Biochemist: The target is peptidyl-tRNA hydrolase: MATAAAAGSEAVAAEGAGSGSPDDPLLQYVVLRRDLWTDLSWPLGSVVAQGCHAATAALWGSREAAATLEYCSPENIDHMHKVVLEIKSEVQLRNLAAKLSEAGVAYKLWVEQPEDFATCLATAPNRKSAVAPLLKKLKLCKGT

The starting design is a 64-residue minibinder: GLVRFYVKFQGDLYEFLYDEDTGTFYSVVRGKVYRVRAPGPQTYEEMLRKVFGDSAPEAEIIFD

Here is the predicted structure of the unmutated complex.
Amino acid sequence: MATAAAAGSEAVAAEGAGSGSPDDPLLQYVVLRRDLWTDLSWPLGSVVAQGCHAATAALWGSREAAATLEYCSPENIDHMHKVVLEIKSEVQLRNLAAKLSEAGVAYKLWVEQPEDFATCLATAPNRKSAVAPLLKKLKLCKGT
Amino acid sequence: GLVRFYVKFQGDLYEFLYDEDTGTFYSVVRGKVYRVRAPGPQTYEEMLRKVFGDSAPEAEIIFD
């Protein structure tokens, strides 16, 4: 009997109903080049804008992924945890992006135009356990 | 000519090219080449400091 193929369509709703485990939270990493402010004297607002660019683009580029749907869900939208790290230079940042790609971790590398140089990357929302090991040598961004 | 070399730094391996004629370094990432920006010709030591910061002395240069 067929009811209706019923809701037999594949699930299109977010699969996870809750946020991540307290021990393995769902979060977004943002990695900023420290040399933007230490060497190139970018004002704070410009550096913050780089993080905003990368994080927003990473969300939008992954907007159909289950993790992103959960991260941005009505239940989680007011928590949207991010960890902001720093890295020394564009060379290190581009190599980090390659490492993330090889590990299958979704991210956005933000490249400024017309200068055509990378300033920041942000991962799409993911479990801490999936990403943190790839970033464990980076320091929290404290501006010093 | 171009000299290919690697730098081992904090458990990671970085691939570079050095153009001896211009004093210009390039970073190679997944087969793509990116100029290491500098106001003029650089030495190896200057490039390492720019790329790796104060921890540059930890870097080990490995020639191909």

Where do they meet?

Structural biologist: Mainly along a target helix carrying V91, Q92, R94, N95, A98, K99 and S101, with nearby loop and strand residues joining in. The binder presents its strands, loops and part of a helix. Every residue I number above 64 is the target's. All structures and binding outcomes here are computed, not measured.

Biochemist: With the starting design as the reference, take F52->L. The binder's helix rests F52 against the target's Q92.

Structural biologist: Predicted affinity falls sharply, and the mutant has no reliable docked position. Leucine is still hydrophobic, so the size or flat face of the ring probably matters.

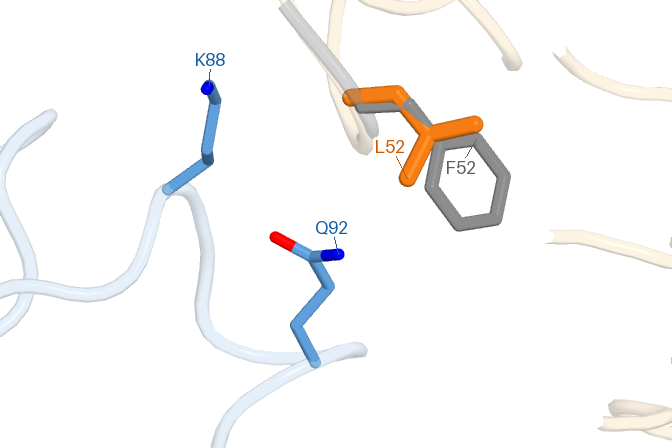
F52->L laid onto the reference pose near K88 and Q92, with the old side chain gray, the new one orange and target residues blue. Dashes in these pictures mark polar contacts in a single prediction; the description keeps to bonds found in a majority of the models.

Biochemist: What about R30->I/R37->K, both in loops? R30 lies against A98 and hydrogen-bonds to S101. R37 forms a salt bridge with E90, hydrogen-bonds to the backbone of E115 and D116, and leans on F117.

Structural biologist: There is a large fall in predicted affinity, with no trustworthy placement. Isoleucine is branched and nonpolar, and lysine keeps the charge without arginine's spread of hydrogen-bond donors. Either change, or both, could be responsible.

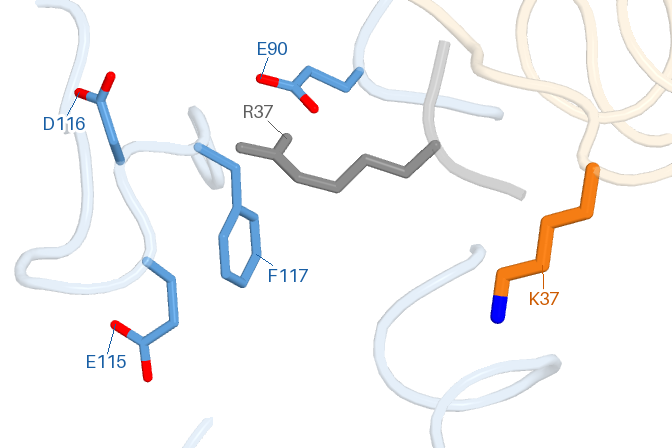
R37->K overlaid on the reference pose, with E90, E115, D116 and F117.

Biochemist: And V51->Q? This helix residue touches V91, and its backbone hydrogen-bonds to S89.

Structural biologist: Predicted affinity falls, plainly though not drastically. Glutamine keeps both contacts and adds another hydrogen bond to S89. That bond may not repay the cost of putting a flexible, polar side chain beside the greasy V91.

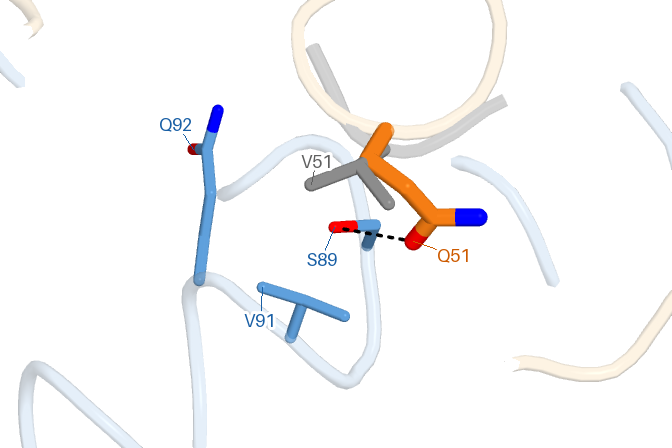
V51->Q beside S89, V91 and Q92.

Biochemist: How does R37->L/S55->Y fare? R37 has its network around E90, while S55, in a loop, has no lasting target contact.

Structural biologist: Predicted affinity holds about level, so the reference stays. L37 loses steady contact with the target, and Y55 hydrogen-bonds to K139. Either the arginine's network is worth less than it looks, or the tyrosine makes up for it.

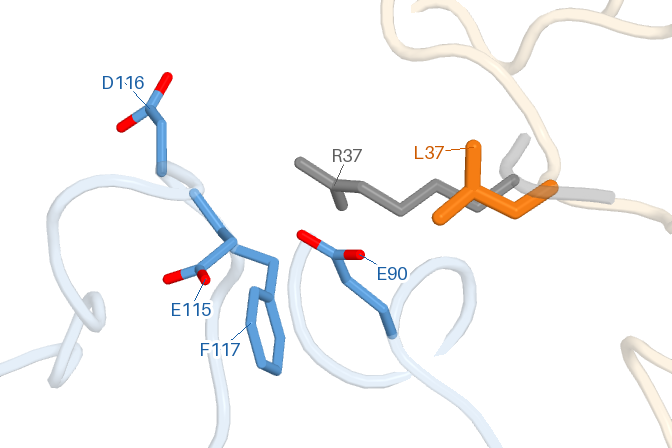
R37->L with E90, E115, D116 and F117.

Biochemist: Take S27->T, on the third strand, where serine sits against V91.

Structural biologist: That brings a steep fall in predicted affinity, and the docking becomes uncertain. Threonine keeps the hydroxyl and adds only a methyl group, which suggests there is little spare room against V91.

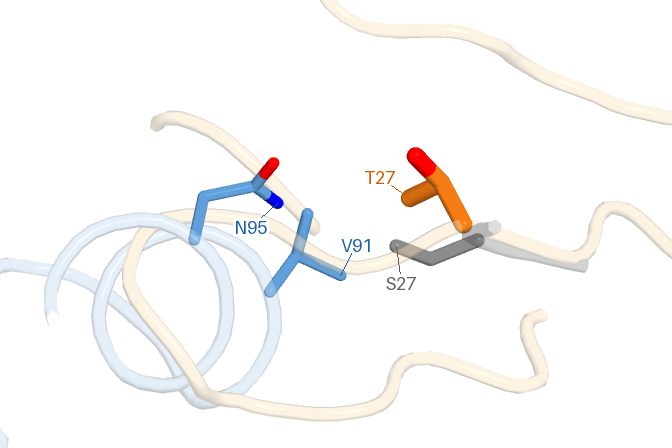
S27->T superimposed on the reference pose, near V91 and N95.

Biochemist: What of V51->I/F52->T? These helix neighbours contact S89 and V91, and Q92, respectively.

Structural biologist: Predicted affinity falls a long way, with no dependable complex. Losing the ring would fit the F52->L result, but the larger isoleucine could also contribute.

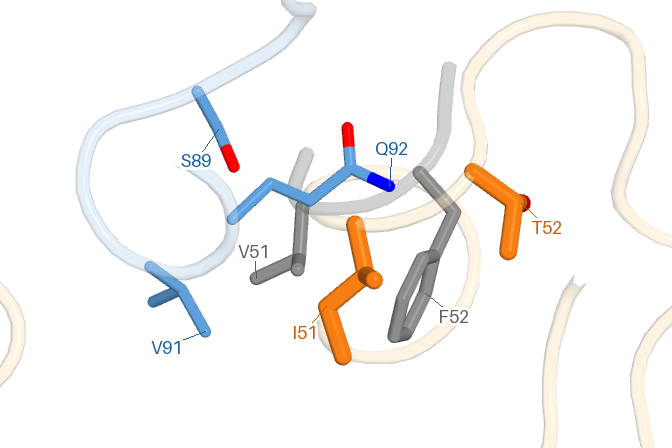
V51->I/F52->T laid onto the reference pose, with S89, V91 and Q92.

Biochemist: On the fourth strand, Y34 lies along the target's R94. What does Y34->E do?

Structural biologist: Predicted affinity falls heavily, and no convincing binding mode emerges. Glutamate could in principle pair with arginine, but apparently charge cannot replace the broad surface that tyrosine offers.

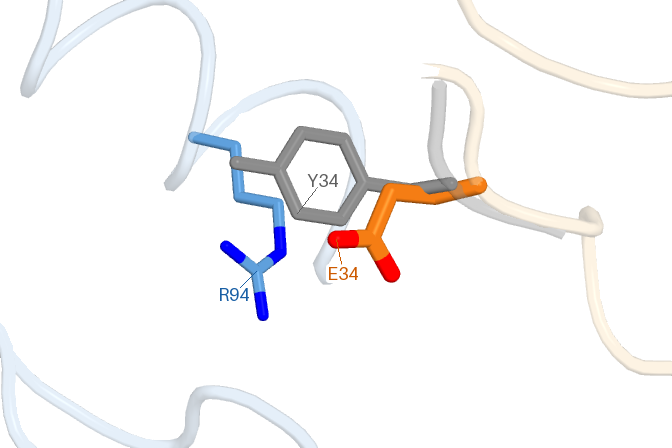
Y34->E next to R94.

Biochemist: And Y14->G? That tyrosine, on the second strand, covers Q92 and N95.

Structural biologist: The fall in predicted affinity is large, and the binder cannot be placed reliably. Removing the side chain presumably leaves a gap against the target helix, and glycine may also loosen the strand.

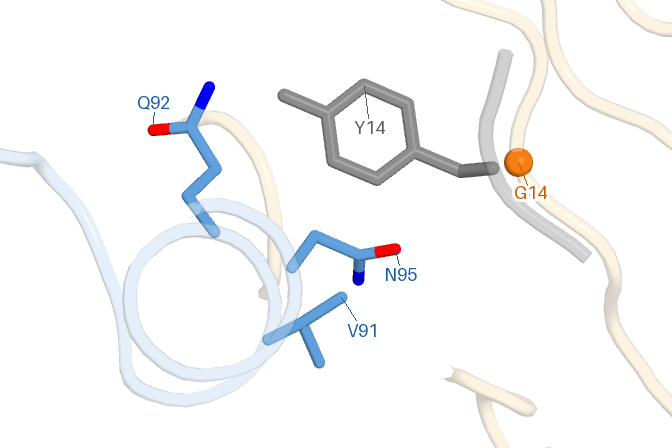
Y14->G overlaid on the reference pose, with V91, Q92 and N95.

Biochemist: Consider F9->Y, on the first strand, where the ring only grazes Q92.

Structural biologist: Predicted affinity is essentially unchanged, and the change is not kept. Tyrosine grazes Q92 too, so the hydroxyl seems to add little at this margin. Elsewhere, R37 loses its hydrogen bond to the D116 backbone, with no evident net cost.

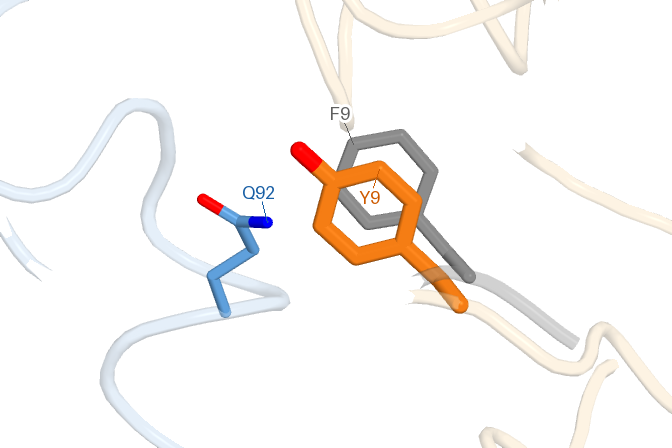
F9->Y near Q92.

Biochemist: Back at the tyrosine lying along R94, what about Y34->M?

Structural biologist: Predicted affinity falls far, again without a credible docking. Neither an acid nor a flexible hydrophobic chain substitutes here. I infer that R94 favors a flat aromatic partner, though the tyrosine's hydroxyl may count as well.

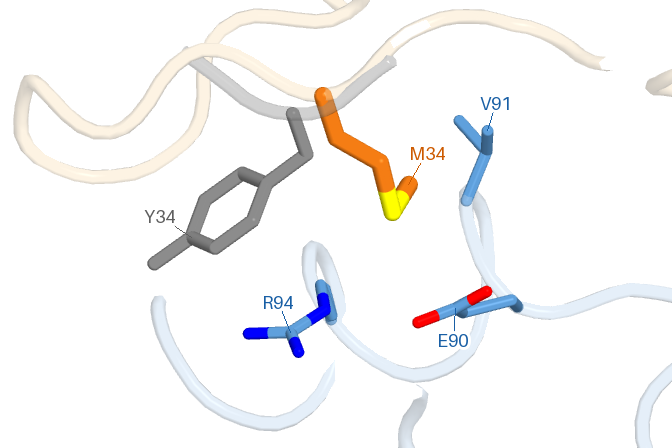
Y34->M with E90, V91 and R94.

Biochemist: What happens with V29->E? The valine, on the third strand, nestles against R94 and N95.

Structural biologist: A sharp fall in predicted affinity, with the placement left in doubt. Despite the nearby arginine, a longer, charged side chain is probably hard to accommodate where a compact valine meets the helix.

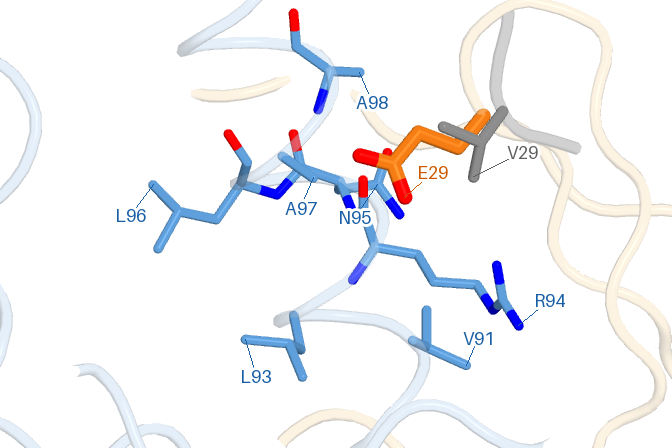
V29->E laid onto the reference pose, facing the target helix around V91, R94, N95 and A98.

Biochemist: How about F52->N, replacing the ring against Q92 with an amide?

Structural biologist: Predicted affinity falls steeply, and no clear complex forms in the prediction. Asparagine could hydrogen-bond to glutamine, but like leucine and threonine it lacks the broad ring. That ring may both cover Q92 and help seat the binder's helix.

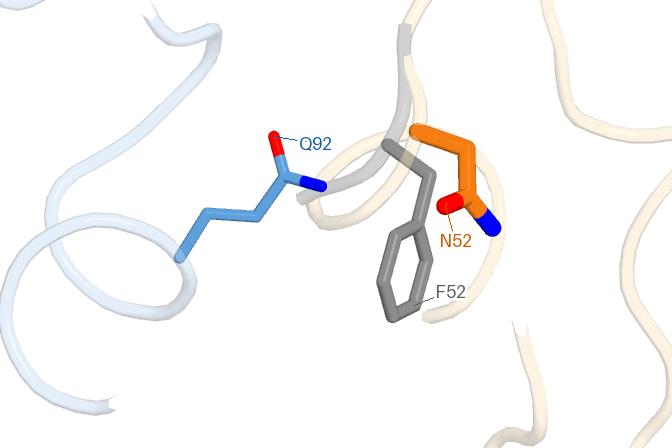
F52->N superimposed on the reference pose, beside Q92.

Biochemist: And V29->S/R37->H? V29 touches R94 and N95, while R37 reaches E90 and the stretch from E115 to F117.

Structural biologist: Here predicted affinity falls greatly, with no secure pose. Serine gives up nonpolar surface, and histidine is shorter than arginine and mostly uncharged. The earlier results make position 29 my suspect, but this pair cannot settle it.

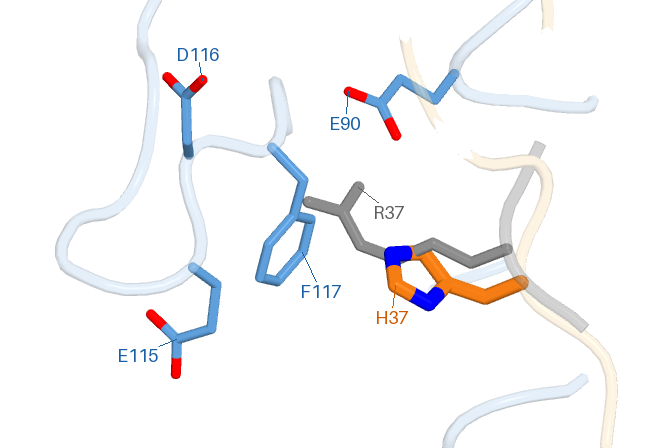
R37->H with E90, E115, D116 and F117.

Biochemist: Take D12->P/K50->L. D12, on the second strand, makes a salt bridge with K99, and K50, in the helix, just brushes S89.

Structural biologist: Predicted affinity falls markedly, and the binder finds no well-defined position. Proline removes the charge and a backbone hydrogen-bond donor, so it could harm both the bridge and the strand. Leucine's share is unknown.

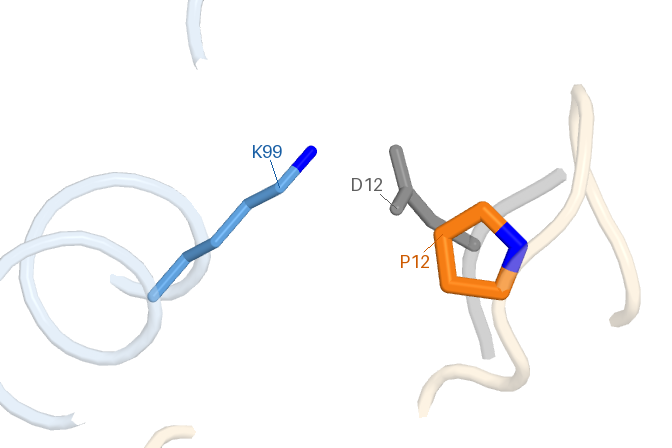
D12->P overlaid on the reference pose, near K99.

Biochemist: What about R49->W, at a helix position with no lasting target contact?

Structural biologist: Predicted affinity rises clearly, and this mutant becomes the reference. The tryptophan makes no steady target contact either. Elsewhere, the binder's S55 gains a hydrogen bond to K88, while Q10 loses its backbone hydrogen bond to K137. The contacts don't really explain the gain, though an indirect adjustment of the binder's helix is possible.

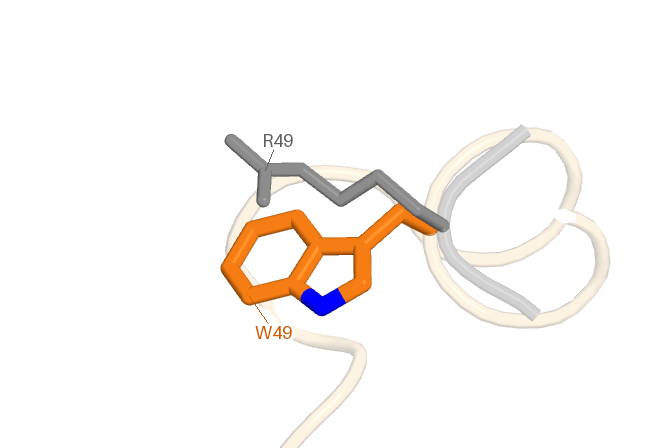
R49->W, with no target residue close enough to be drawn.

Biochemist: With W49 in place, how does V33->P/S55->E do? V33, on the fourth strand, has no steady target contact, and S55 now hydrogen-bonds to K88.

Structural biologist: Predicted affinity rises strongly, and both changes enter the reference. E55 forms a salt bridge with K88, while P33 still makes no lasting contact. Pairing opposite charges is a plausible explanation, but proline might also stiffen the backbone usefully, so neither change gets sole credit.

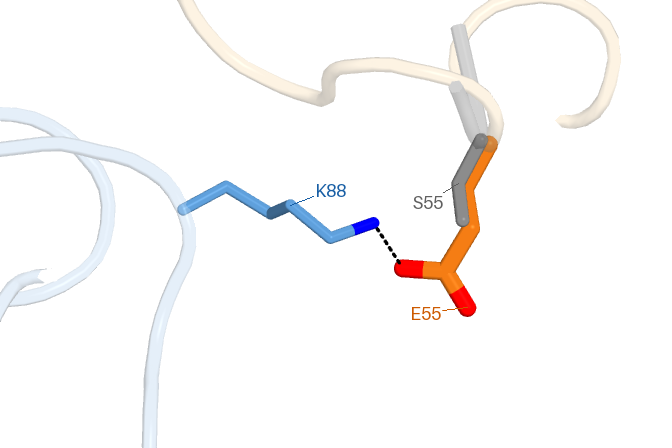
S55->E beside K88.

Biochemist: On that reference, what about R30->M? The arginine rests on A98 and hydrogen-bonds to S101.

Structural biologist: Predicted affinity barely moves, so R30 stays. Methionine keeps the contact with A98 and loses the hydrogen bond. A long, unbranched chain over the alanine seems to be enough.

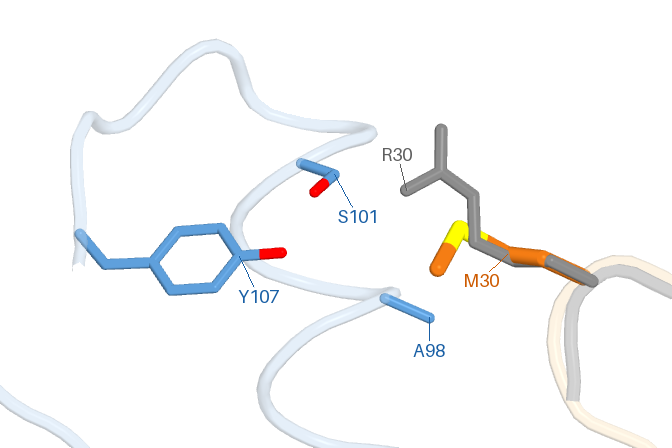
R30->M with A98, S101 and Y107.

Biochemist: And D12->Q, at the aspartate paired with K99?

Structural biologist: The result is a large fall in predicted affinity. The salt bridge is gone, and glutamine only skims N95 and K99. Since this mutant and the one with proline both lack the negative charge, that charge probably matters.

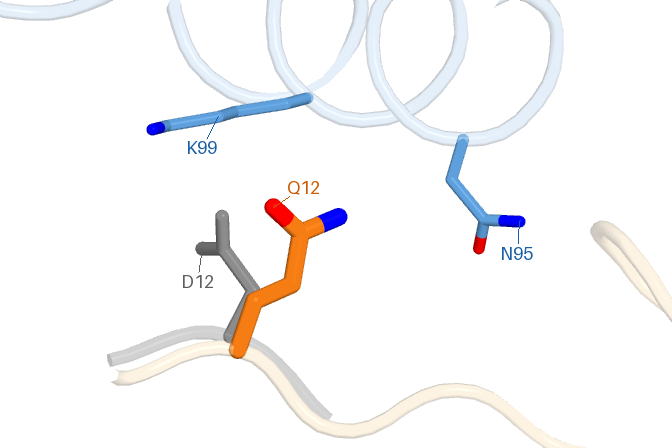
D12->Q near N95 and K99.

Biochemist: What does Y14->Q do? In this reference, the tyrosine spans V91, Q92 and N95.

Structural biologist: Predicted affinity falls sharply, leaving no reliable binding arrangement. Glutamine can hydrogen-bond, but like glycine it lacks the ring's wide surface, which is probably what this stretch of helix needs.

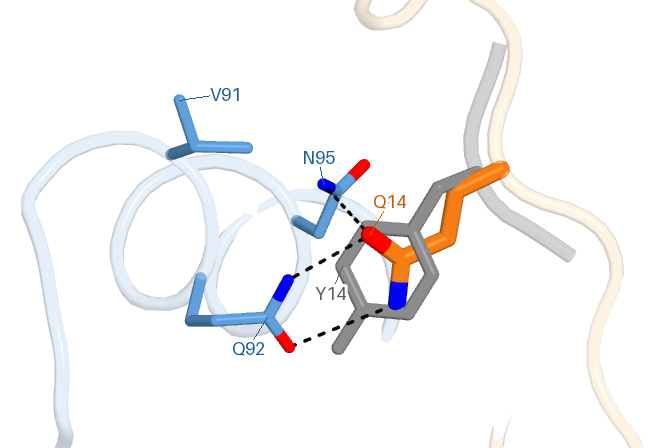
Y14->Q laid onto the reference pose, with V91, Q92 and N95.

Biochemist: Which design comes out best overall?

Structural biologist: The one carrying V33->P/R49->W/S55->E: GLVRFYVKFQGDLYEFLYDEDTGTFYSVVRGKPYRVRAPGPQTYEEMLWKVFGDEAPEAEIIFD

Its predicted affinity is far above the starting design's, and its interface is modelled with confidence. The binder's D54 joins E55 in forming salt bridges with K88, and Y34 hydrogen-bonds to R94 as well as lying against it. R37 retains only its contact with F117, and Q10 rests against K137.

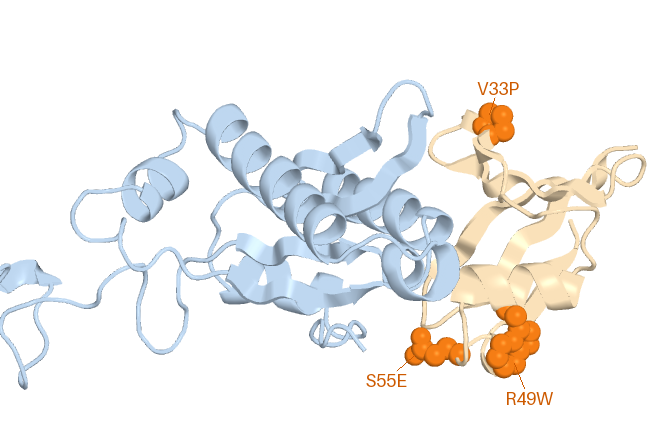
The whole final complex, with the target pale blue, the binder pale orange and side chains that differ from the start as orange spheres.

Biochemist: So what does this target want from a binder?

Structural biologist: The predictions favor a close fit around its helix, with aromatic rings at three binder positions: Y14 over V91, Q92 and N95, F52 on Q92, and Y34 along R94. Among them belong compact side chains, with S27 and V51 against V91 and V29 against R94. F16 also covers V91, though it is untested.

They also favor acids facing the target's lysines, with D12 at K99 and, less firmly established, D54 and E55 at K88. W49 and P33 belong to the favored design without steady target contacts, although proline's own contribution is unknown. Position 30 accepts arginine or methionine over A98, position 9 accepts phenylalanine or tyrosine, and R37 may be negotiable.

What the predictions disfavor is replacing the three rings with nonaromatic residues, adding bulk at 27, putting charged or polar groups in place of the valines at 29 and 51, and removing the charge at 12.